Design review of a minibinder against rRNA adenine N(6)-methyltransferase

The target was a bilaterian rRNA adenine N(6)-methyltransferase, or possibly one domain of it. Its site combined several strands with neighbouring helices and loops, rich in aromatic and aliphatic side chains and dotted with arginines.

Target sequence: MSVWLIYRTRFHLRSSSSCCCIDLFFRCAVLMFQREFAMRLVARPGDKLYCRLSINTQLLARVDHLMKVGKNNFRPPPKVESSVVRIEPKNPPPPVNFQEWDGLVRIAFVRKNKTLSAAFKSAAVEQLLEKNYRIHCSVHNVEVPADFSISKKIESVLQEADFSEKRARSMDIDDFMVLLHAFNSAGIHFS

Starting binder, 65 residues: RKYDITIFVDIDGNIVEVDGVLYIDDDDPNKVSYDIHVKSDGDPDVVEKAKEYAKDILEFLAFLA

Backbone model:
Amino acid sequence: MSVWLIYRTRFHLRSSSSCCCIDLFFRCAVLMFQREFAMRLVARPGDKLYCRLSINTQLLARVDHLMKVGKNNFRPPPKVESSVVRIEPKNPPPPVNFQEWDGLVRIAFVRKNKTLSAAFKSAAVEQLLEKNYRIHCSVHNVEVPADFSISKKIESVLQEADFSEKRARSMDIDDFMVLLHAFNSAGIHFS
Amino acid sequence: RKYDITIFVDIDGNIVEVDGVLYIDDDDPNKVSYDIHVKSDGDPDVVEKAKEYAKDILEFLAFLA
């Protein structure tokens, strides 16, 4: 008889935009999912199912695909093919502001197969980042030039960090950490 | 789309099976919700504690999605 163990930990879903205050609400969980969802959780860069769920889960937890479960192996059988996945939240959590991280990742994964340069060429994205940049400059007493272009600023960060031609589908956690740091160092913020 | 999730919660040696469902909007992948249903007909206090843990797990998964 297999016993599924869920250890107590707290997780704050509504943490403020200030630094990472993620209280983990479980130490380890072994869960059965529909196979497609399980495959998204464990997907790696380059996999077809690699997506925002994949990288966000793997940022905050270790995930292991333990076994496939055929629908005829249970009583009552589940309606679809399943997989068992182990999820172990990282402790300590990574030293990242998750709201900033997820803001970047959302932009990149909207069109994960396009270059990052192309992914950032959206009026909505440029408007958001310019708004946040001007707030950043105001707080830090930095003058914004009259000829300022958020589009050129974004592209300069991407080129200087060597990410302009990269694509989210092939970028791992370390890549996004480097990129987030490059943006934040230039005063560009996602939250 | 909806995804079925089975959660087994151990409350003081009592295993409670909780069925969760995640709903991910086909048009907006940032719109995620969940629902839960407990298959156990055991002690109401044990079932309630199991629901609280299952809710925390589903909220974590919805937060990540």
């Amino acid at each position: 008889m297999s016993v599924w163990l869920i250890y107590r930990t707290r997780f704050h879903l509504r943490s403020s935009s200030s630094c990472c205050c993620i209280d983990l609400f479980f130490r380890c969980a072994v869960l059965m999912f529909q196979r497609e969802f399980a495959m998204r959780l464990v997907a790696r860069p380059g996999d077809k199912l690699y997506c925002r769920l994949s990288i966000n889960t793997q940022l905050l937890a270790r995930v292991d695909h333990l076994m496939k479960v055929g629908k005829n192996n249970f009583r009552p059988p589940p309606k679809v093919e399943s997989s068992v996945v182990r999820i172990e939240p990282k402790n300590p959590p990574p030293p990242v502001n998750f709201q900033e991280w997820d803001g970047l990742v959302r932009i990149a994964f909207v069109r994960k197969n396009k270059t990052l340069s192309a992914a950032f060429k959206s009026a909505a994205v440029e408007q958001l980042l310019e708004k946040n940049y001007r707030i950043h400059c105001s707080v830090h007493n930095v003058e914004v030039p009259a000829d300022f272009s958020i589009s050129k600023k974004i592209e300069s960060v991407l080129q200087e960090a060597d990410f302009s031609e990269k694509r989210a589908r092939s970028m791992d956690i370390d890549d996004f950490m480097v990129l987030l740091h490059a943006f934040n160092s230039a005063g560009i913020h996602f939250s | 789309r909806k995804y079925d999730i089975t959660i087994f919660v151990d409350i003081d040696g009592n295993i409670v099976e909780v069925d969760g469902v995640l709903y991910i909007d086909d048009d907006d992948p940032n719109k995620v919700s969940y629902d839960i249903h407990v298959k156990s007909d055991g002690d109401p206090d044990v079932v309630e504690k199991a629901k609280e843990y299952a809710k925390d797990i589903l909220e974590f998964l919805a937060f990540l999605a």

All structures and effects on binding here were computed predictions, plausible but never measured. Each step made substitutions in the current lead, the best binder up to that point.

1. L22G, N30H and D56M came first. Binder Leu22 had rested on target Phe37 and binder Asp56 on target Phe25, while binder Asn30 grazed target Arg106. The variant was predicted to engage the target about as tightly as the starting design, which remained the current lead. The pose shifted, positions 22 and 30 lost contact, and Met56 reached target Phe11 as well as Phe25. Nonpolar gains and losses may have cancelled.

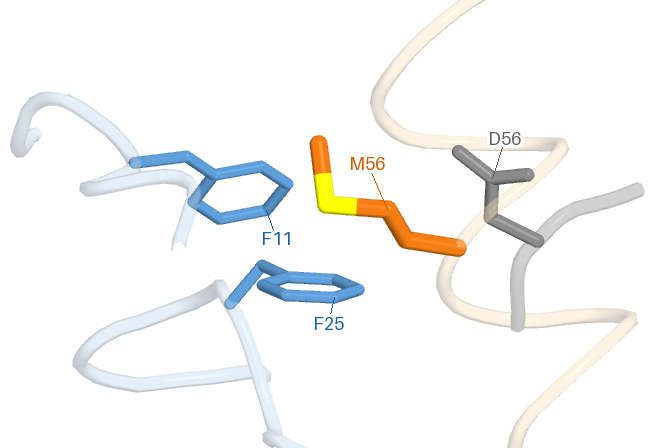
D56M beside target Phe11 and Phe25, with the old side chain gray, the new one orange and target residues blue. These views use one predicted model apiece and draw its polar contacts as dashes; the text follows the consensus of the predictions, so the two can differ.

2. S33T changed a strand residue with no lasting contact, and F63L a helix residue lying against target Leu60 and Phe98. This binder roughly matched the current lead in predicted binding and was set aside. Leu63 retained only target Phe98, suggesting that the position did not require an aromatic ring.

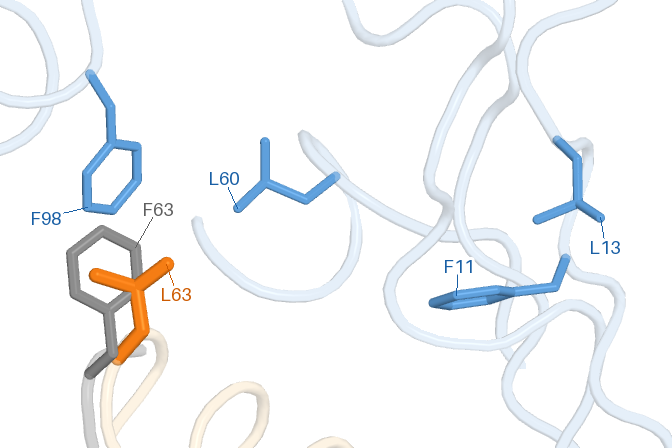
F63L with target Phe11, Leu13, Leu60 and Phe98.

3. R1H, F60Y and L61D followed. Binder Arg1 had formed a salt bridge with target Glu36, close to the like charge of target Arg40. Binder Phe60 had touched target Phe11 and Phe26, and binder Leu61 target Phe33. In modelled binding, the variant was inferior to the current lead and was dropped. It could not be placed reliably. Putting a carboxylate and a hydroxyl among phenylalanines probably carried a desolvation cost, though no substitution was tested alone.

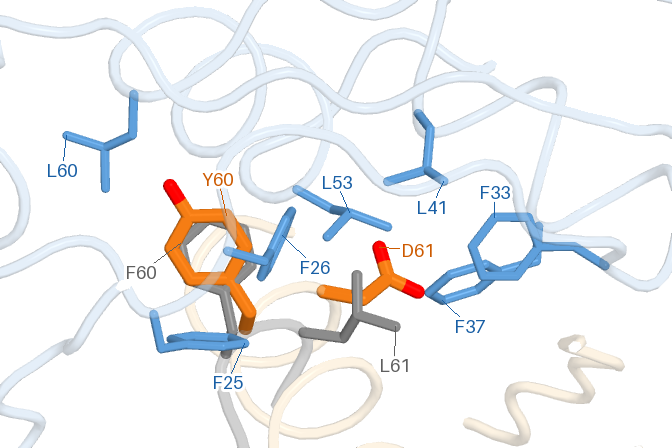
F60Y and L61D laid onto the earlier pose, with target Phe25, Phe26, Phe33 and Phe37.

4. K2H, F8L and P29Y replaced a lysine grazing target Gln34, a phenylalanine against target Trp4 and a proline brushing target Arg52. Predicted association was on par with the current lead, which stayed. Leu8 still met target Trp4, so an aliphatic side chain apparently sufficed, while Tyr29 leaned on target Arg106 without evident net benefit.

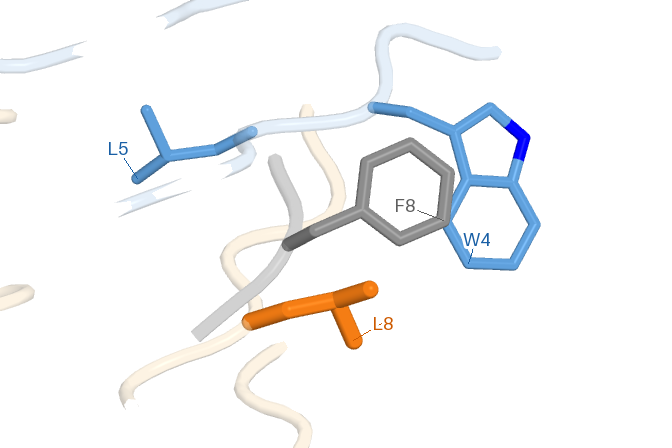
F8L beside target Trp4 and Leu5.

5. R1G, D4P and V47K came next. Binder Arg1 had paired with target Glu36, binder Asp4 had hydrogen-bonded to target Gln34, including backbone to backbone, and binder Val47 had no steady partner. As far as predicted binding went, the set was neutral and was not kept. The salt bridge and those hydrogen bonds vanished, and Pro4 met target Met1 in a shifted pose. These polar links seemed dispensable.

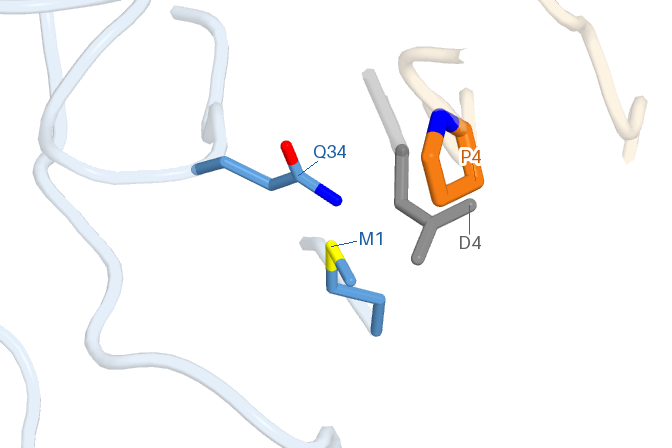
D4P with target Met1 and Gln34.

6. Y53R, L64V and A65V altered the binder's helix and tail. Tyr53 had made no steady contact, Leu64 had touched target Asn56, Thr57 and Leu60, and the Ala65 backbone had hydrogen-bonded to target Arg52. This binder was predicted to engage the target far more tightly and became the current lead. Arg53 stayed free, Val64 kept target Asn56 and Thr57, and Val65 added packing against target Phe37 and Leu53 plus a backbone hydrogen bond to target Arg8. As the pose shifted, binder Phe60 gained target Thr57 and Ile87 and binder Phe63 gained target Phe25, while binder Leu22 and Asp56 lost their packing. The valines may have seated the helix better, but the credit belonged to the whole set.

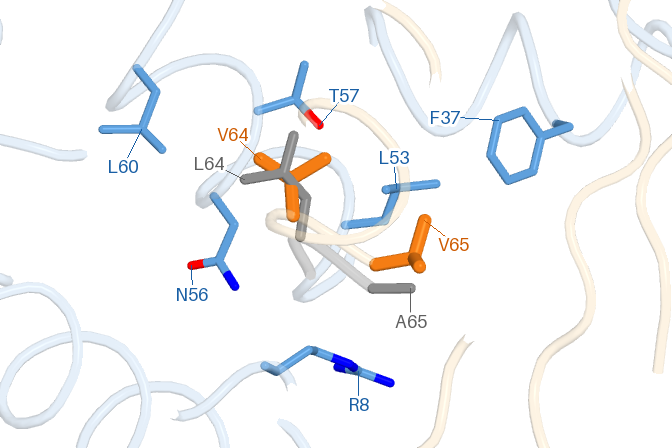
L64V and A65V among target Arg8, Phe37, Leu53, Asn56, Thr57 and Leu60.

7. Y3H and D35E changed two binder strands. Tyr3 had lain against target Phe37, while Asp35 had touched target Met1 and Val3 and hydrogen-bonded to the target Ser2 backbone. The variant matched the current lead in computed binding and was not adopted. His3 preserved the ring contact and Glu35 disengaged, implying that the aspartate's contacts had contributed little.

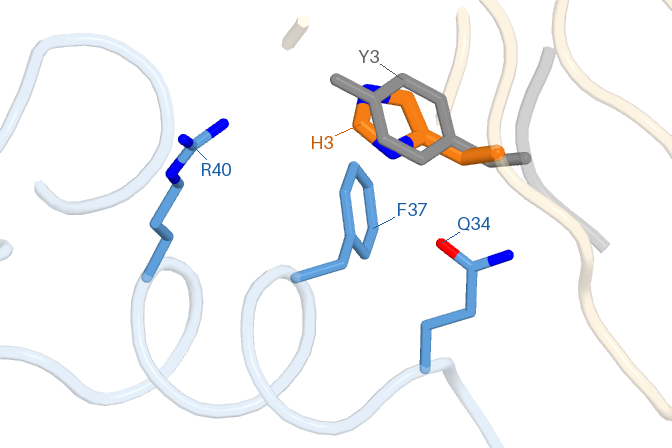
Y3H near target Gln34, Phe37 and Arg40.

8. Y3W, E59M and F60L were combined. Binder Tyr3 had touched target Phe37 and binder Glu59 target Ile6, while binder Phe60 sat among target Phe25, Phe26, Thr57, Leu60, Ala61 and Ile87. In terms of predicted binding, the set made the binder far inferior to the current lead and was discarded. No dependable pose emerged. Leucine may have underfilled the phenylalanine's pocket, although the bulky tryptophan or the methionine could also have contributed.

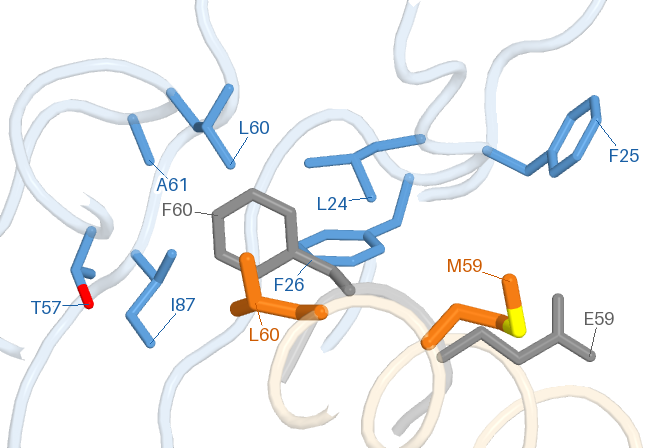
F60L and E59M with target Phe25, Phe26, Thr57, Leu60, Ala61 and Ile87.

9. D35L, H37K and F63L replaced the aspartate beside target Met1, Ser2 and Val3, a histidine without steady contact, and a phenylalanine against target Phe11, Phe25, Leu60 and Phe98. Modelled association was favored over that of the current lead, and this variant took its place. In a shifted pose, Leu35 met target Leu5, Lys37 brushed target Val3, Leu63 kept the ring's partners, and binder Glu59 gained target Phe25. Better nonpolar packing between strands was one possible reason, but no substitution was isolated.

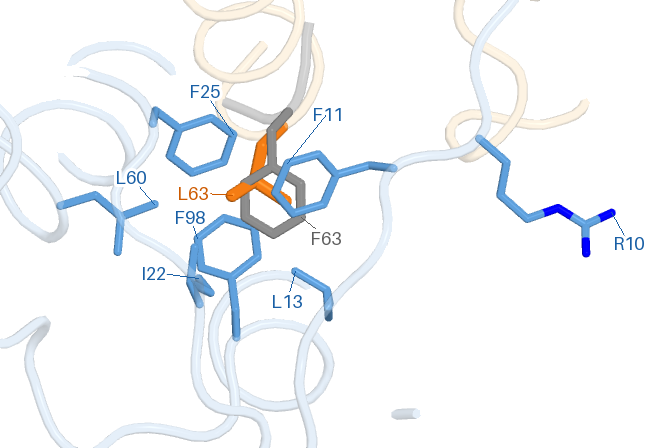
F63L among target Phe11, Leu13, Phe25, Leu60 and Phe98.

10. Y34W, K55N and I57A followed. Binder Tyr34 had grazed target Leu5 and Ile6, binder Lys55 had been free, and binder Ile57 had rested on target Phe26, Ala29 and Leu31. For predicted binding the set was neutral, and the current lead stood. Trp34 lay against target Ile6 and Arg8, which formed backbone hydrogen bonds with binder Trp34 and Val32 respectively. Asn55 brushed target Ile6, while Ala57 scarcely reached the isoleucine's partners. Added strand pairing perhaps offset looser helix packing.

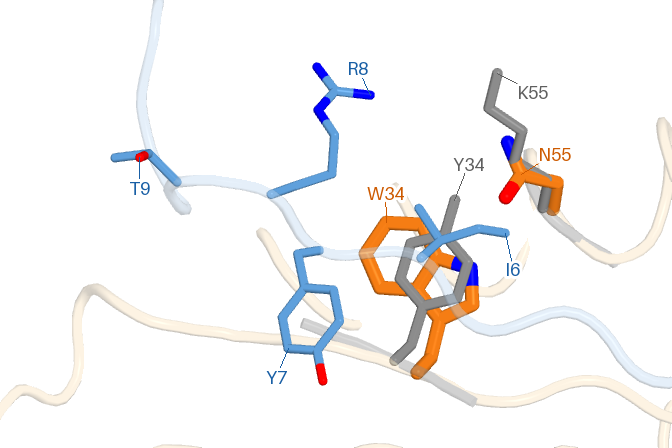
Y34W and K55N along target Ile6, Tyr7, Arg8 and Thr9.

11. I7L, L35M and K55R changed an isoleucine on target Leu31, a leucine on target Leu5 and the free lysine. This binder was expected to engage the target less tightly than the current lead and was dropped. The pose moved, Leu7 switched to target Val3, and neither Met35 nor Arg55 held a contact. Binder Glu59, Phe60 and Leu63 all lost target Phe25, which probably outweighed new helix contacts with target Leu24 and Leu53.

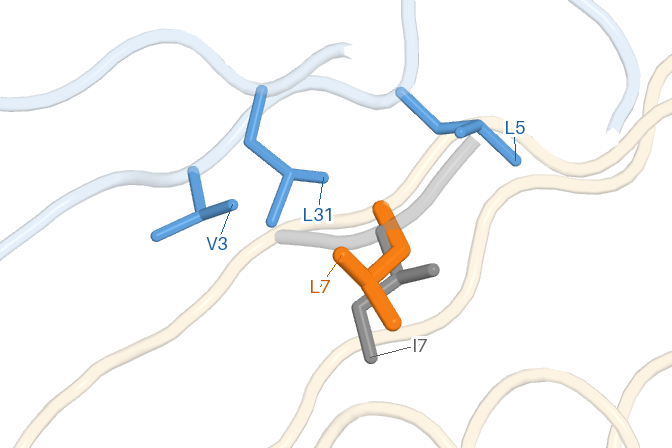
I7L with target Val3, Leu5 and Leu31, the old binder laid onto the new pose.

12. I5K, D56I and V64S replaced an isoleucine against target Phe33, an aspartate skimming target Phe25 and Phe26, and a valine on target Asn56 and Thr57. The variant greatly underperformed the current lead in predicted binding and was discarded. Its placement was too uncertain to assign contacts. A charge at position 5 and a small polar group at 64 plausibly disrupted packing, though the three effects could not be separated.

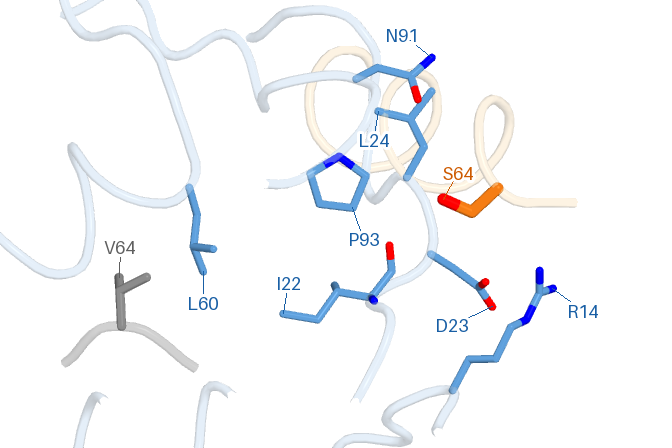
V64S laid onto the earlier pose, with target residues including Arg14, Ile22, Leu24 and Leu60.

13. T6L, V38W and I57L came together. Binder Thr6 had met target Met32 through both backbone pairing and packing, binder Val38 had grazed target Met1 and Ser2, and binder Ile57 had touched target Phe26, Ala29 and Leu31. In computed binding, the variant was far inferior to the current lead and was not kept. Both leucines retained those partners, Trp38 had none, and the pose shifted, parting binder Glu59 and Leu63 from target Phe25. That loss may have mattered, but the contacts did not explain so large a drop.

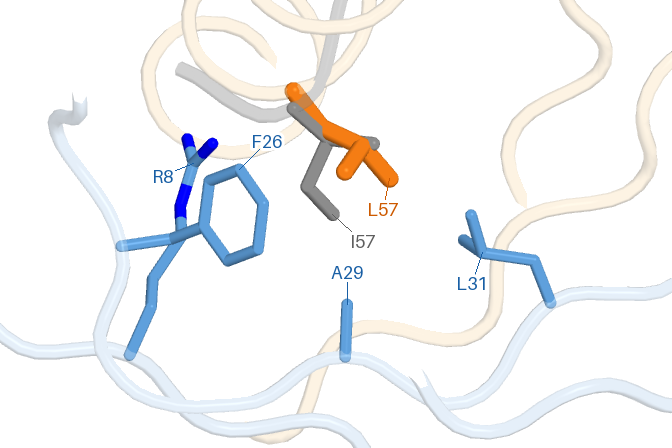
I57L beside target Arg8, Phe26, Ala29 and Leu31.

14. D41N, I57V and L63I altered a free loop aspartate, the isoleucine on target Phe26, Ala29 and Leu31, and the leucine on target Phe11, Phe25, Leu60 and Phe98. Predicted association was on par with the current lead, which remained. Val57 lost only target Ala29. Ile63 touched target Leu13, Phe25 and Phe98, and its backbone hydrogen-bonded to target Arg10. Both positions apparently accepted these conservative exchanges.

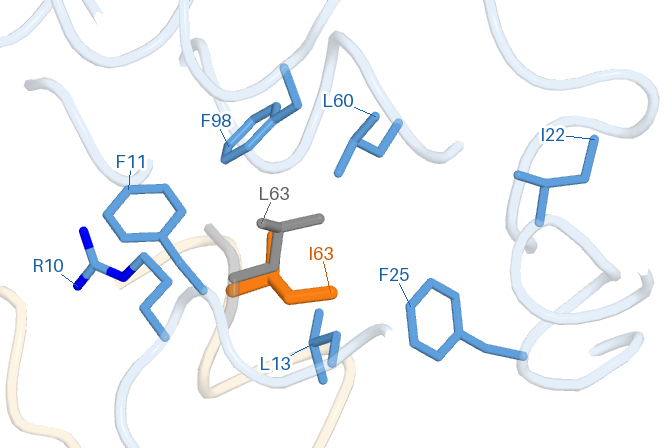
L63I among target Arg10, Phe11, Leu13, Phe25 and Phe98.

15. Y3H and D4P were paired, replacing the tyrosine on target Phe37 and an aspartate that by then only brushed target Gln34. As far as predicted binding went, the pair was beneficial and entered the current lead. His3 kept target Phe37 and Pro4 settled against target Gln34. Binder Ile5 gained target Leu31, and binder Phe8 gained target Val30 and Leu31. Proline's rigidity may have helped align the strand in this pose. Each substitution had belonged to a neutral set earlier, so the gain seemingly depended on their combination or context.

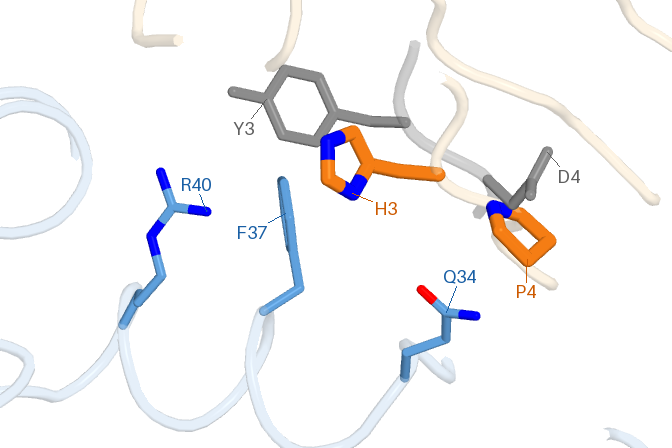
Y3H and D4P beside target Gln34, Phe37 and Arg40.

16. S33T, L35E and K51E changed a serine grazing target Tyr7 and Arg8, a leucine now only skimming target Trp4, Leu5 and Ile6, and a free lysine. This binder was predicted to engage the target about as tightly as the current lead and was not adopted. Thr33 met target Ile6 and Tyr7, Glu35 met target Val3 and Trp4, and Glu51 brushed target Ser2. Binder Phe8 lost target Leu31 and Met32, perhaps cancelling those gains.

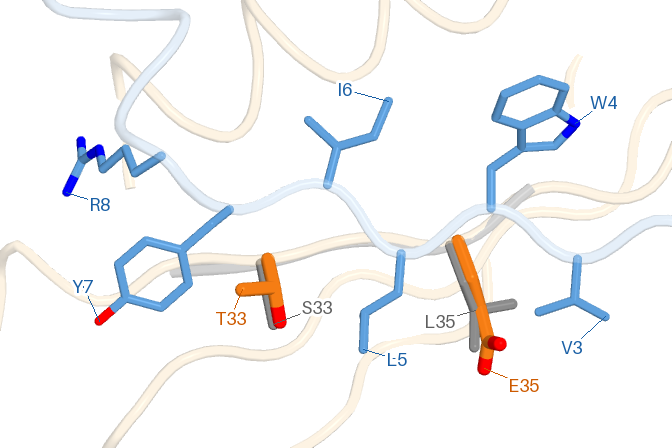
L35E and S33T along target Val3 through Arg8.

The best design was the one from step 15, predicted to bind far better than the start and with a confidently modelled interface. It carried Y3H, D4P, D35L, H37K, Y53R, F63L, L64V and A65V.

Final binder: RKHPITIFVDIDGNIVEVDGVLYIDDDDPNKVSYLIKVKSDGDPDVVEKAKERAKDILEFLALVV

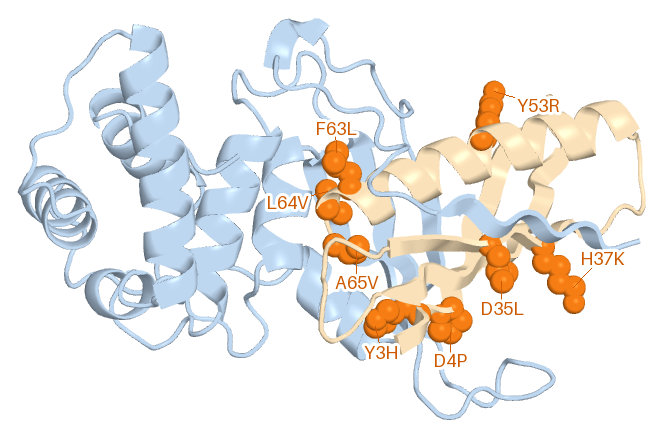
The final complex, with the target pale blue, the binder pale orange and side chains that differ from the start as orange spheres.

The predictions favored a paired strand beside a largely nonpolar helix face. On the strand, binder Thr6 and Phe8 made backbone hydrogen bonds to target Met32 and Val30, while binder Ile5 and Ile7 covered target Leu31 and Phe33. Histidine at 3 with proline at 4 suited target Phe37 and Gln34. Binder position 35 accepted both leucine and acidic residues.

On the helix, the predictions favored keeping binder Phe60 in the pocket around target Phe25, Phe26 and Ile87, and binder Leu61 against target Phe33. Positions 57 and 63 tolerated several nonpolar side chains, and the valines at 64 and 65 belonged to the largest predicted gain. The changes to avoid, all inferred from combined substitutions, were charges at binder positions 5 or 61, tyrosine or leucine at 60, serine at 64, tryptophan at 3 or 38, and shifts that drew the helix away from target Phe25.